User: The target is a ferritin-like domain-containing protein from Alphaproteobacteria.

Target sequence: MAISTLDDLFLHTLKDIYYAEKQIKKALPKMIKKASSPELVKALEAHLEETNDQIETLQSVFEMLGKPARGVKCEAIEGILEEAEEIVSEVSDEKVRDAAIIASSQAVEHYEICRYGSLIAWAGTLGHNQMVEPLRKILDQETATDAKLSMIAKSSVNDVAKTAKQTGDMEDASSEDIDMEEKPTKMTGGKSPKMNESISSKKSGMKKAS

Starting minibinder: QDHLSPEEREVEKQRMKRQAARYARLYKKLIADGGADQLDIQYAIDEMKEIAADGIAAGEYEVLEVLKEILSQ

A model of the two together, with the target as the first chain:
């Protein structure tokens, strides 16, 4: 791959995000079908409509460059979406699944926020001033969607997901208060893929522990 | 889905028709440029196939008519 100039990097990144938007458009209906919270469904449906408009906006940006609107495979979005699908399919409880859908959707939003931020900065540097406002509009939409998803998670979805019970705890009646079996869940041992002490975003700021 | 309002269906139909026209015009421009990149040409073909399939699945056959009209020019 011969990316020699900032113009080359701008075009490549534009092709990358164009591909990503088309993949996101394909993924959103699948997530909407698995979402149960009405607020989440509405937010994802609104974002699907925005994604359609964003694809058309990107096509206009390609026209301003005099380049065909063509994507290049975006490995990053492929990985994010593949992981999202895996996680969402593994969650059986609809309330926990909503939390997973929000978290996965926000990973997508932050990838987009990152890429559009770079494209806007490079557009300004390269003198593509007519592209800045269309790209900024998309960035603002992604930022607003991320904020809306955070609000839905914090206001209802995560609290509801916390009440979910393991299948084994629910022979006939649910224990809604403390469940004494829950305490051993931490020593499950074994496949803690969360050996991710590499990031352990919680290990320093985890509960500063109060 | 099949619960789209008539207004929502019209918006989506018009979006599909715009996309069909865009890719068909892109294809014709690339073919007219004797040195066009083969990957760009194949991309335009693939996009036209996808939007045609979407139009058929949605029962929006005007999408196909847009493709036919432009490609026949």

All structures and binding effects here are computed, with no binder made or tested.

What happens with the binder substitutions R15K, R18I and Y23I?

Reply: All sit in helix 1. R15 forms salt bridges with target E49 and D53 and rests against N52, R18 pairs with target E56, and Y23 hydrogen-bonds to target Y18, K22 and Q59. The design is predicted to be damaging, so the start remains the baseline. No reliable bound structure emerges, but isoleucine cannot make those polar contacts, which may contribute.

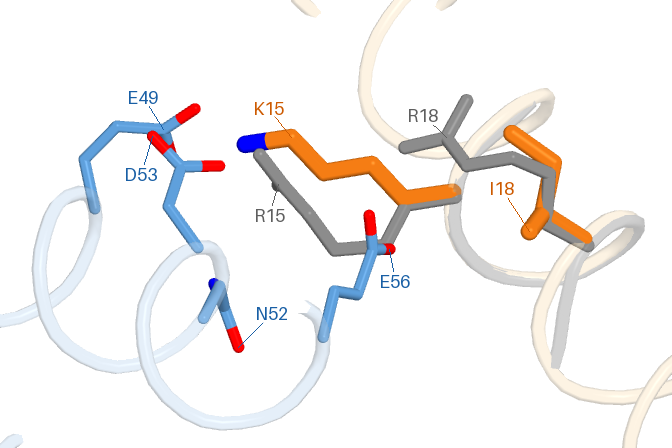
R15K and R18I are overlaid on the baseline pose near target E49, N52, D53 and E56, with old side chains gray, new ones orange and target residues blue. In every panel, a dashed line is a polar contact in that particular model; some don't hold up in repeat predictions, and the text doesn't count them.

User: What about R15H, D40E and Y43L?

Reply: Besides R15 and its acidic partners, this involves helix 2, where D40 touches target P68 and forms a salt bridge with R70, and Y43 lies against target Y18 and R70. The calculation disfavors the design. Its placement is uncertain, and no single substitution can be blamed.

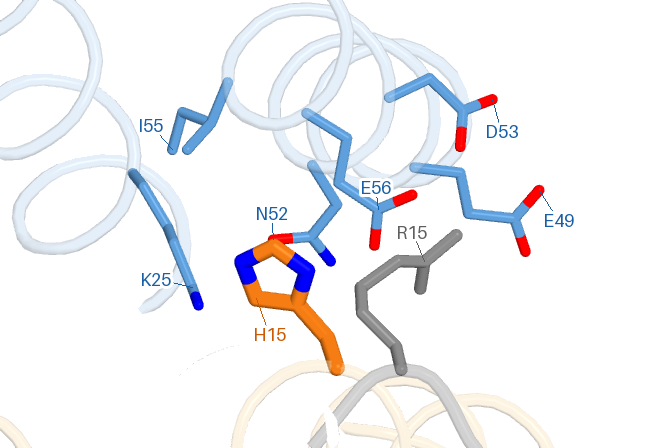
R15H is shown among target K25, E49, N52, D53, I55 and E56.

User: How do Q19F and D40R fare?

Reply: Q19 in helix 1 hydrogen-bonds to target Q59, while D40 contacts target P68 and R70. Together the substitutions are predicted to destabilize the complex. The new contacts are unresolved, though phenylalanine cannot keep that hydrogen bond, and arginine might repel target R70.

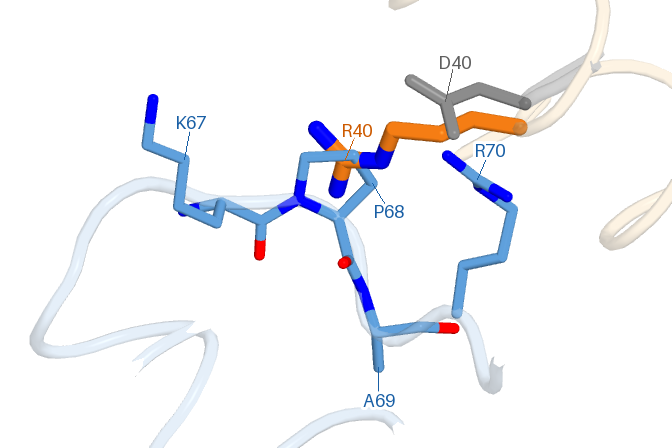
D40R is overlaid on the baseline pose beside target K67, P68, A69 and R70.

User: And L39V with E50D?

Reply: In helix 2, L39 only grazes target R70, and E50 forms a salt bridge with target K26. This pair is disfavored by the calculation. Both side chains become shorter, but without a dependable pose the contacts do not explain the result.

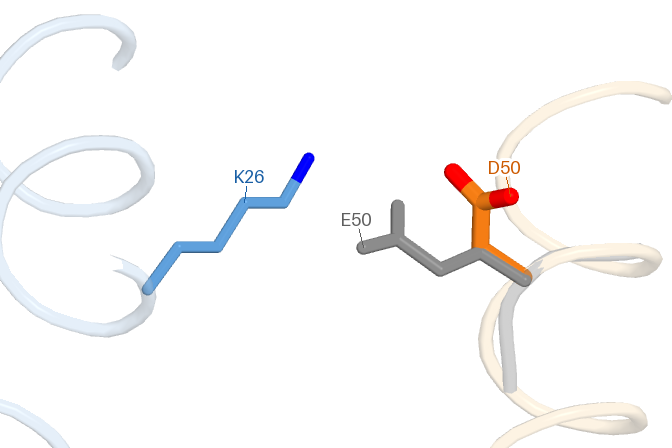
E50D is overlaid on the baseline pose near target K26.

User: What do R22Y and E50P do?

Reply: R22 in helix 1 lies against target Q59, hydrogen-bonds to it and pairs with target E63. E50 pairs with target K26. The design is predicted to be advantageous and becomes the baseline.

Y22 packs against target Q59 and E63, while P50 makes no lasting contact. Binder Y23 loses its hydrogen bond to target Q59, and binder D40 its packing against target R70. Aromatic packing may outweigh these losses, although the substitutions' effects are not separated.

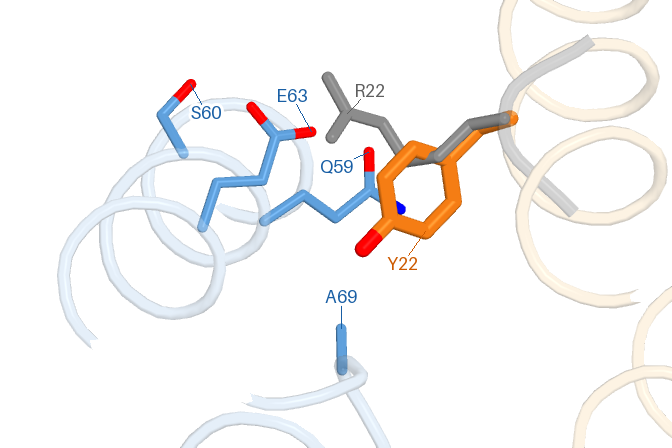
R22Y is shown with target Q59, S60, E63 and A69.

User: What about D40E alone?

Reply: D40 still touches target P68 and keeps its salt bridge with R70. The substitution is predicted to be strongly damaging, and the binder has no well-defined placement. Since the charge is unchanged, aspartate's shorter reach probably matters here.

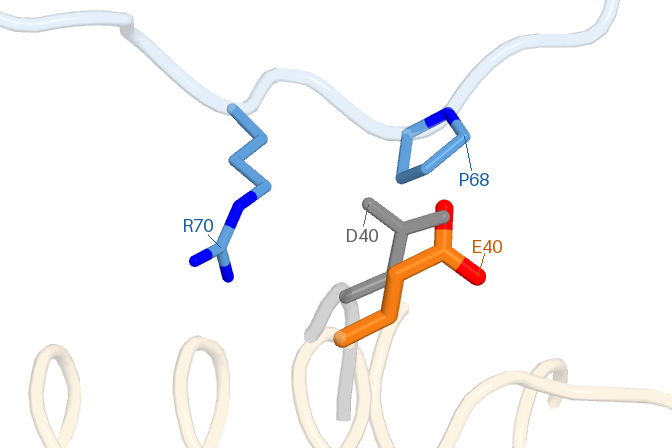
D40E is shown beside target P68 and R70.

User: How about R15V with L39V?

Reply: In this baseline, R15 forms salt bridges with target E49, D53 and E56 and touches N52, while L39 brushes target R70. The calculation strongly disfavors the pair and gives no trustworthy pose. Valine may be too small to replace R15's contacts, but L39V could also contribute.

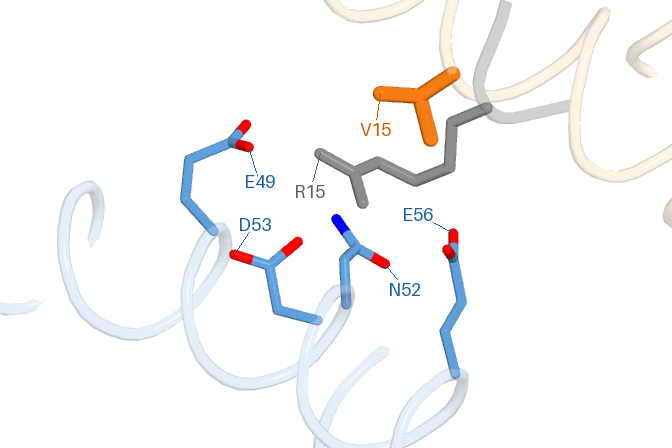
R15V is overlaid on the baseline pose near target E49, N52, D53 and E56.

User: What happens with Y23D and L26Y?

Reply: In helix 1, Y23 now only skims target Y18 and Q59, and L26 rests on target P68. These substitutions are predicted to destabilize the complex greatly. The geometry is unresolved, so lost bulk at binder position 23 and crowding at 26 are only possible explanations.

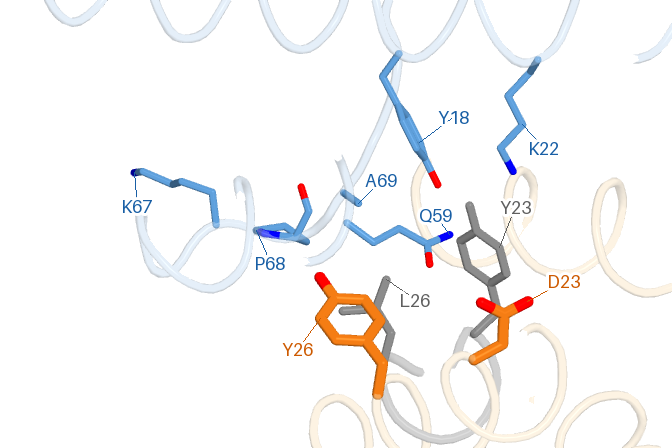
Y23D and L26Y are overlaid on the baseline pose near target Y18, K22, Q59 and P68.

User: And R15F alone?

Reply: R15 pairs with target E49, D53 and E56 and leans on N52. Its replacement is predicted to be highly advantageous, and F15 joins the baseline.

The ring packs against target K25, N52, I55 and E56. The binder shifts, bringing its H3 against target K33, its E12 into a salt bridge with target K25, and its E8 near the like-charged target E45. Although this patch looks suited to arginine, target I55 and the carbon portions of its polar neighbors apparently offer a better seat for a large nonpolar ring.

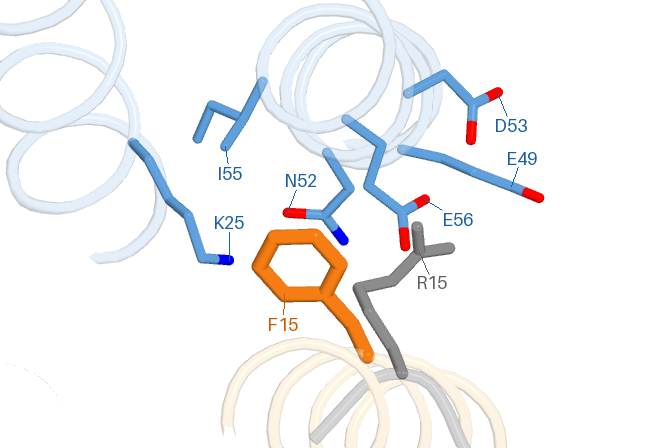
R15F is shown among target K25, E49, N52, D53, I55 and E56.

User: What about D2N, H3N and D46N?

Reply: H3, in the binder's N-terminal loop, touches target K33. Neither its neighbor D2 nor D46 in helix 2 has a persistent target contact. The design is strongly disfavored by the calculation, with no reliable pose. Losing the histidine ring is a plausible cause, though the charge changes may also count.

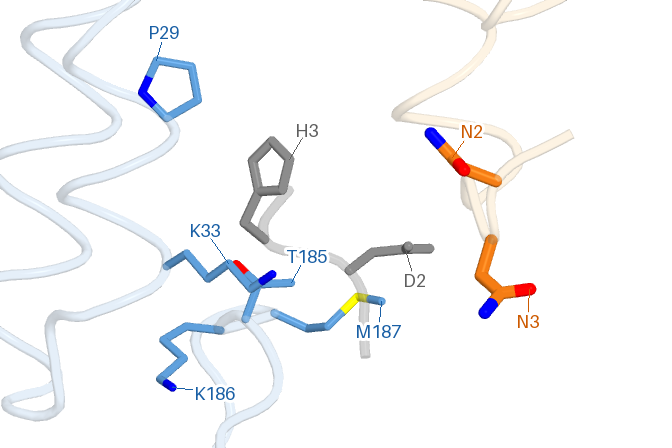
H3N and D2N are overlaid on the baseline pose near target P29, K33 and K186.

User: How does Y23E fare?

Reply: Y23 hydrogen-bonds to target Y18 in the current baseline. Glutamate here is predicted to be damaging. E23 gains a salt bridge with target K22, but binder D40 and Y43 lose their packing against target P68 and R70, respectively. The new charge pair seems not to repay the loss of tyrosine and the looser fit nearby.

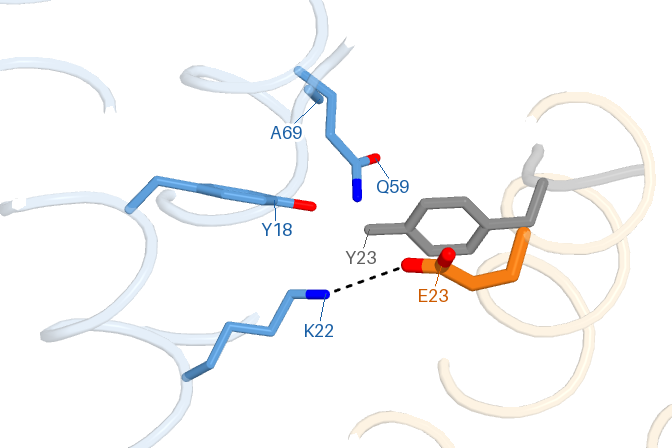
Y23E is shown with target Y18, K22, Q59 and A69.

User: What does Y22L do?

Reply: Y22 now lies against target Q59 and A69. The calculation strongly disfavors leucine and cannot place the binder with confidence. Hydrophobicity alone appears insufficient, perhaps because leucine lacks tyrosine's reach and flat face.

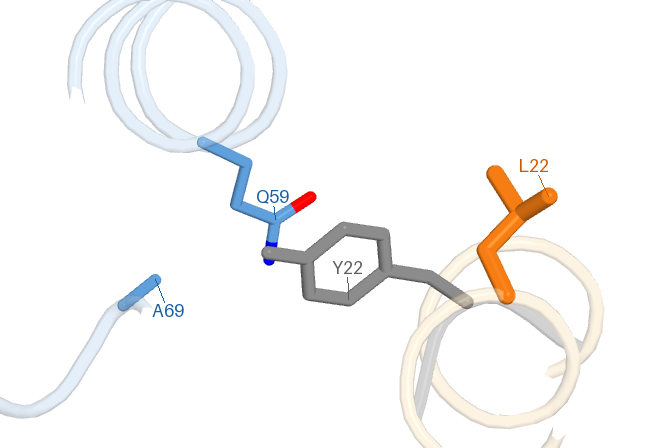
Y22L is overlaid on the baseline pose beside target Q59 and A69.

User: And Y43W?

Reply: Y43 rests against target R70. Tryptophan is predicted to destabilize the complex greatly. W43 touches target P68, A69 and R70, but the pose shifts: binder Y23 loses its hydrogen bond to target Y18, and binder D40 its packing against target P68. The larger ring probably gains its contacts by displacing its neighbors.

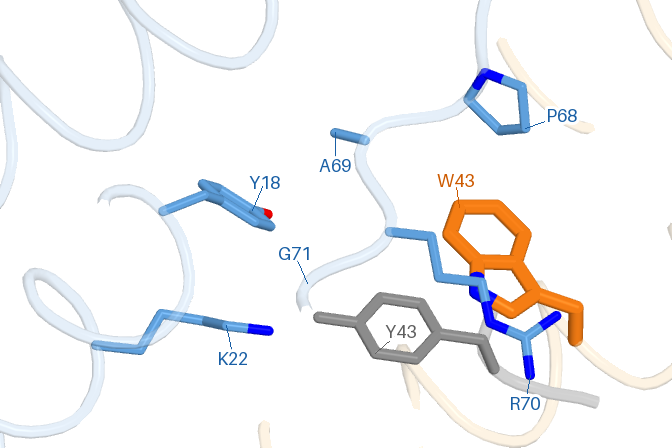
Y43W is shown with target Y18, K22, P68, A69, R70 and G71.

User: What happens with Q1L, H3L and E12A?

Reply: Q1, at the binder's tip, has no stable partner, and H3 touches target K33. E12 in helix 1 pairs with target K25, packs against L48 and hydrogen-bonds to N52. The combination is predicted to be severely damaging, leaving the bound arrangement uncertain. Alanine cannot supply E12's polar contacts, but losing H3 may matter too.

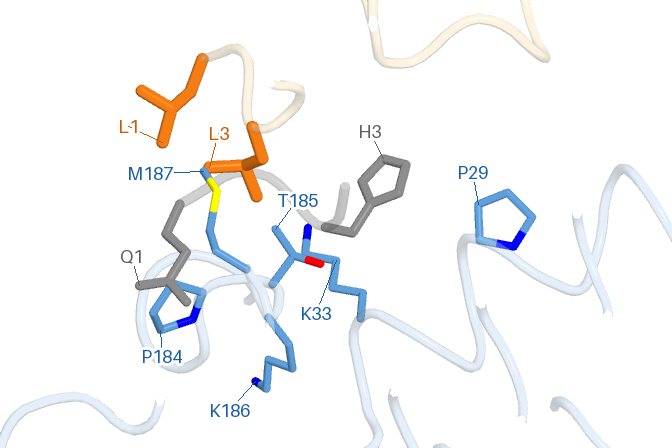
H3L and Q1L are overlaid on the baseline pose near target P29, K33 and T185.

User: How about Y22V?

Reply: This replaces the ring lying against target Q59 and A69. Valine is strongly disfavored by the calculation, and no dependable pose results. Like leucine, it probably cannot cover the surface that tyrosine does.

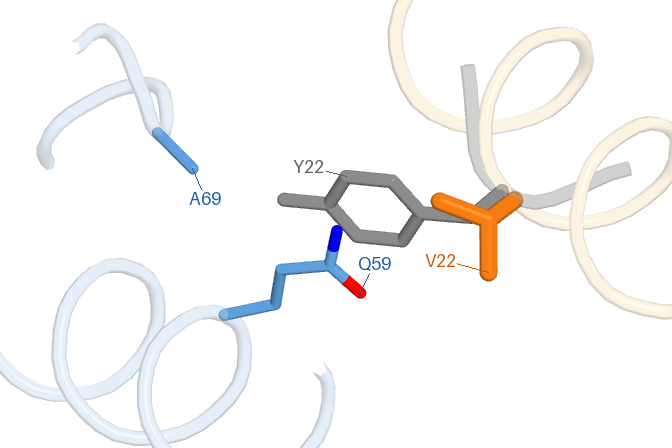
Y22V is overlaid on the baseline pose beside target Q59 and A69.

User: What do D2N, E8A and P50E do?

Reply: D2 and P50 make no consistent target contact, while E8 in helix 1 presses against target E45, acid against acid. The design is predicted to stabilize the complex greatly and becomes the baseline.

N2 remains without a steady partner, A8 packs against target E45, and E50 restores the salt bridge with target K26. The binder's loop also gains contacts: H3 hydrogen-bonds to the backbone of target P29, L4 meets target I32, and the S5 backbone hydrogen-bonds to target E45. Relieved repulsion and the recovered salt bridge are both plausible causes, but neither is isolated.

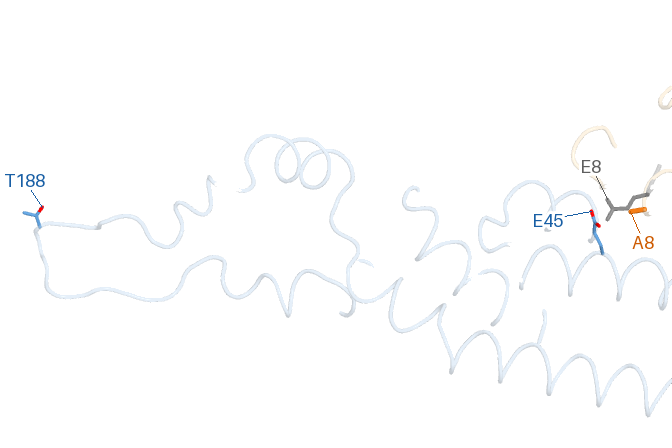
E8A is shown with target E45 and T188.

User: Which design is best overall?

Reply: The latest baseline, which the calculation strongly favors over the start. It carries D2N, E8A, R15F and R22Y, with position 50 back to its original glutamate.

Final sequence: QNHLSPEAREVEKQFMKRQAAYYARLYKKLIADGGADQLDIQYAIDEMKEIAADGIAAGEYEVLEVLKEILSQ

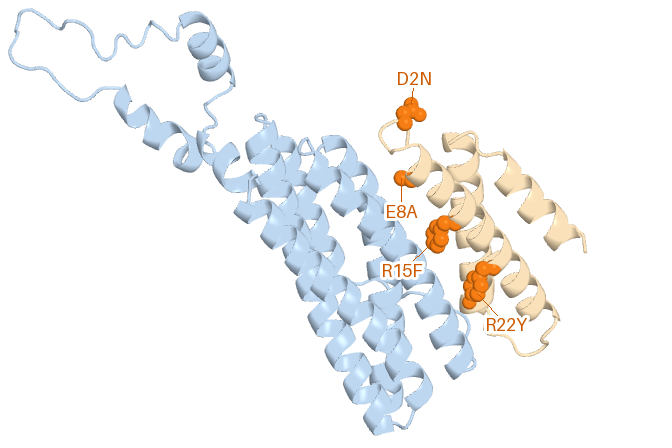
The whole final complex shows the target in pale blue and the binder in pale orange, with side chains that differ from the start as orange spheres.

User: What does this target want from a binder?

Reply: The predictions favor aromatic packing along helix 1, flanked by matched polar contacts. The clearest cases are F15 against target K25, N52, I55 and E56, and Y22 against target Q59 and A69. Y23 is preferred to glutamate and hydrogen-bonds to target Y18 and the A69 backbone. On helix 2, size appears important along the target's P68 to G71 loop, with aspartate favored at binder position 40 and tyrosine at 43.

With less direct support, the models favor binder acids facing target lysines: E12 with K25, E47 with K22 and E50 with K26. Binder R18 and Q19 add polar contacts with target E56 and Q59. A small neutral residue at binder position 8 appears to suit target E45, while binder H3 and L4 cover target P29, I32 and K33.

The predictions argue against leucine or valine at binder position 22, glutamate at 23 or 40, tryptophan at 43 and, more tentatively, an acid at 8. They also caution against adding a salt bridge or a larger ring at the expense of neighboring contacts.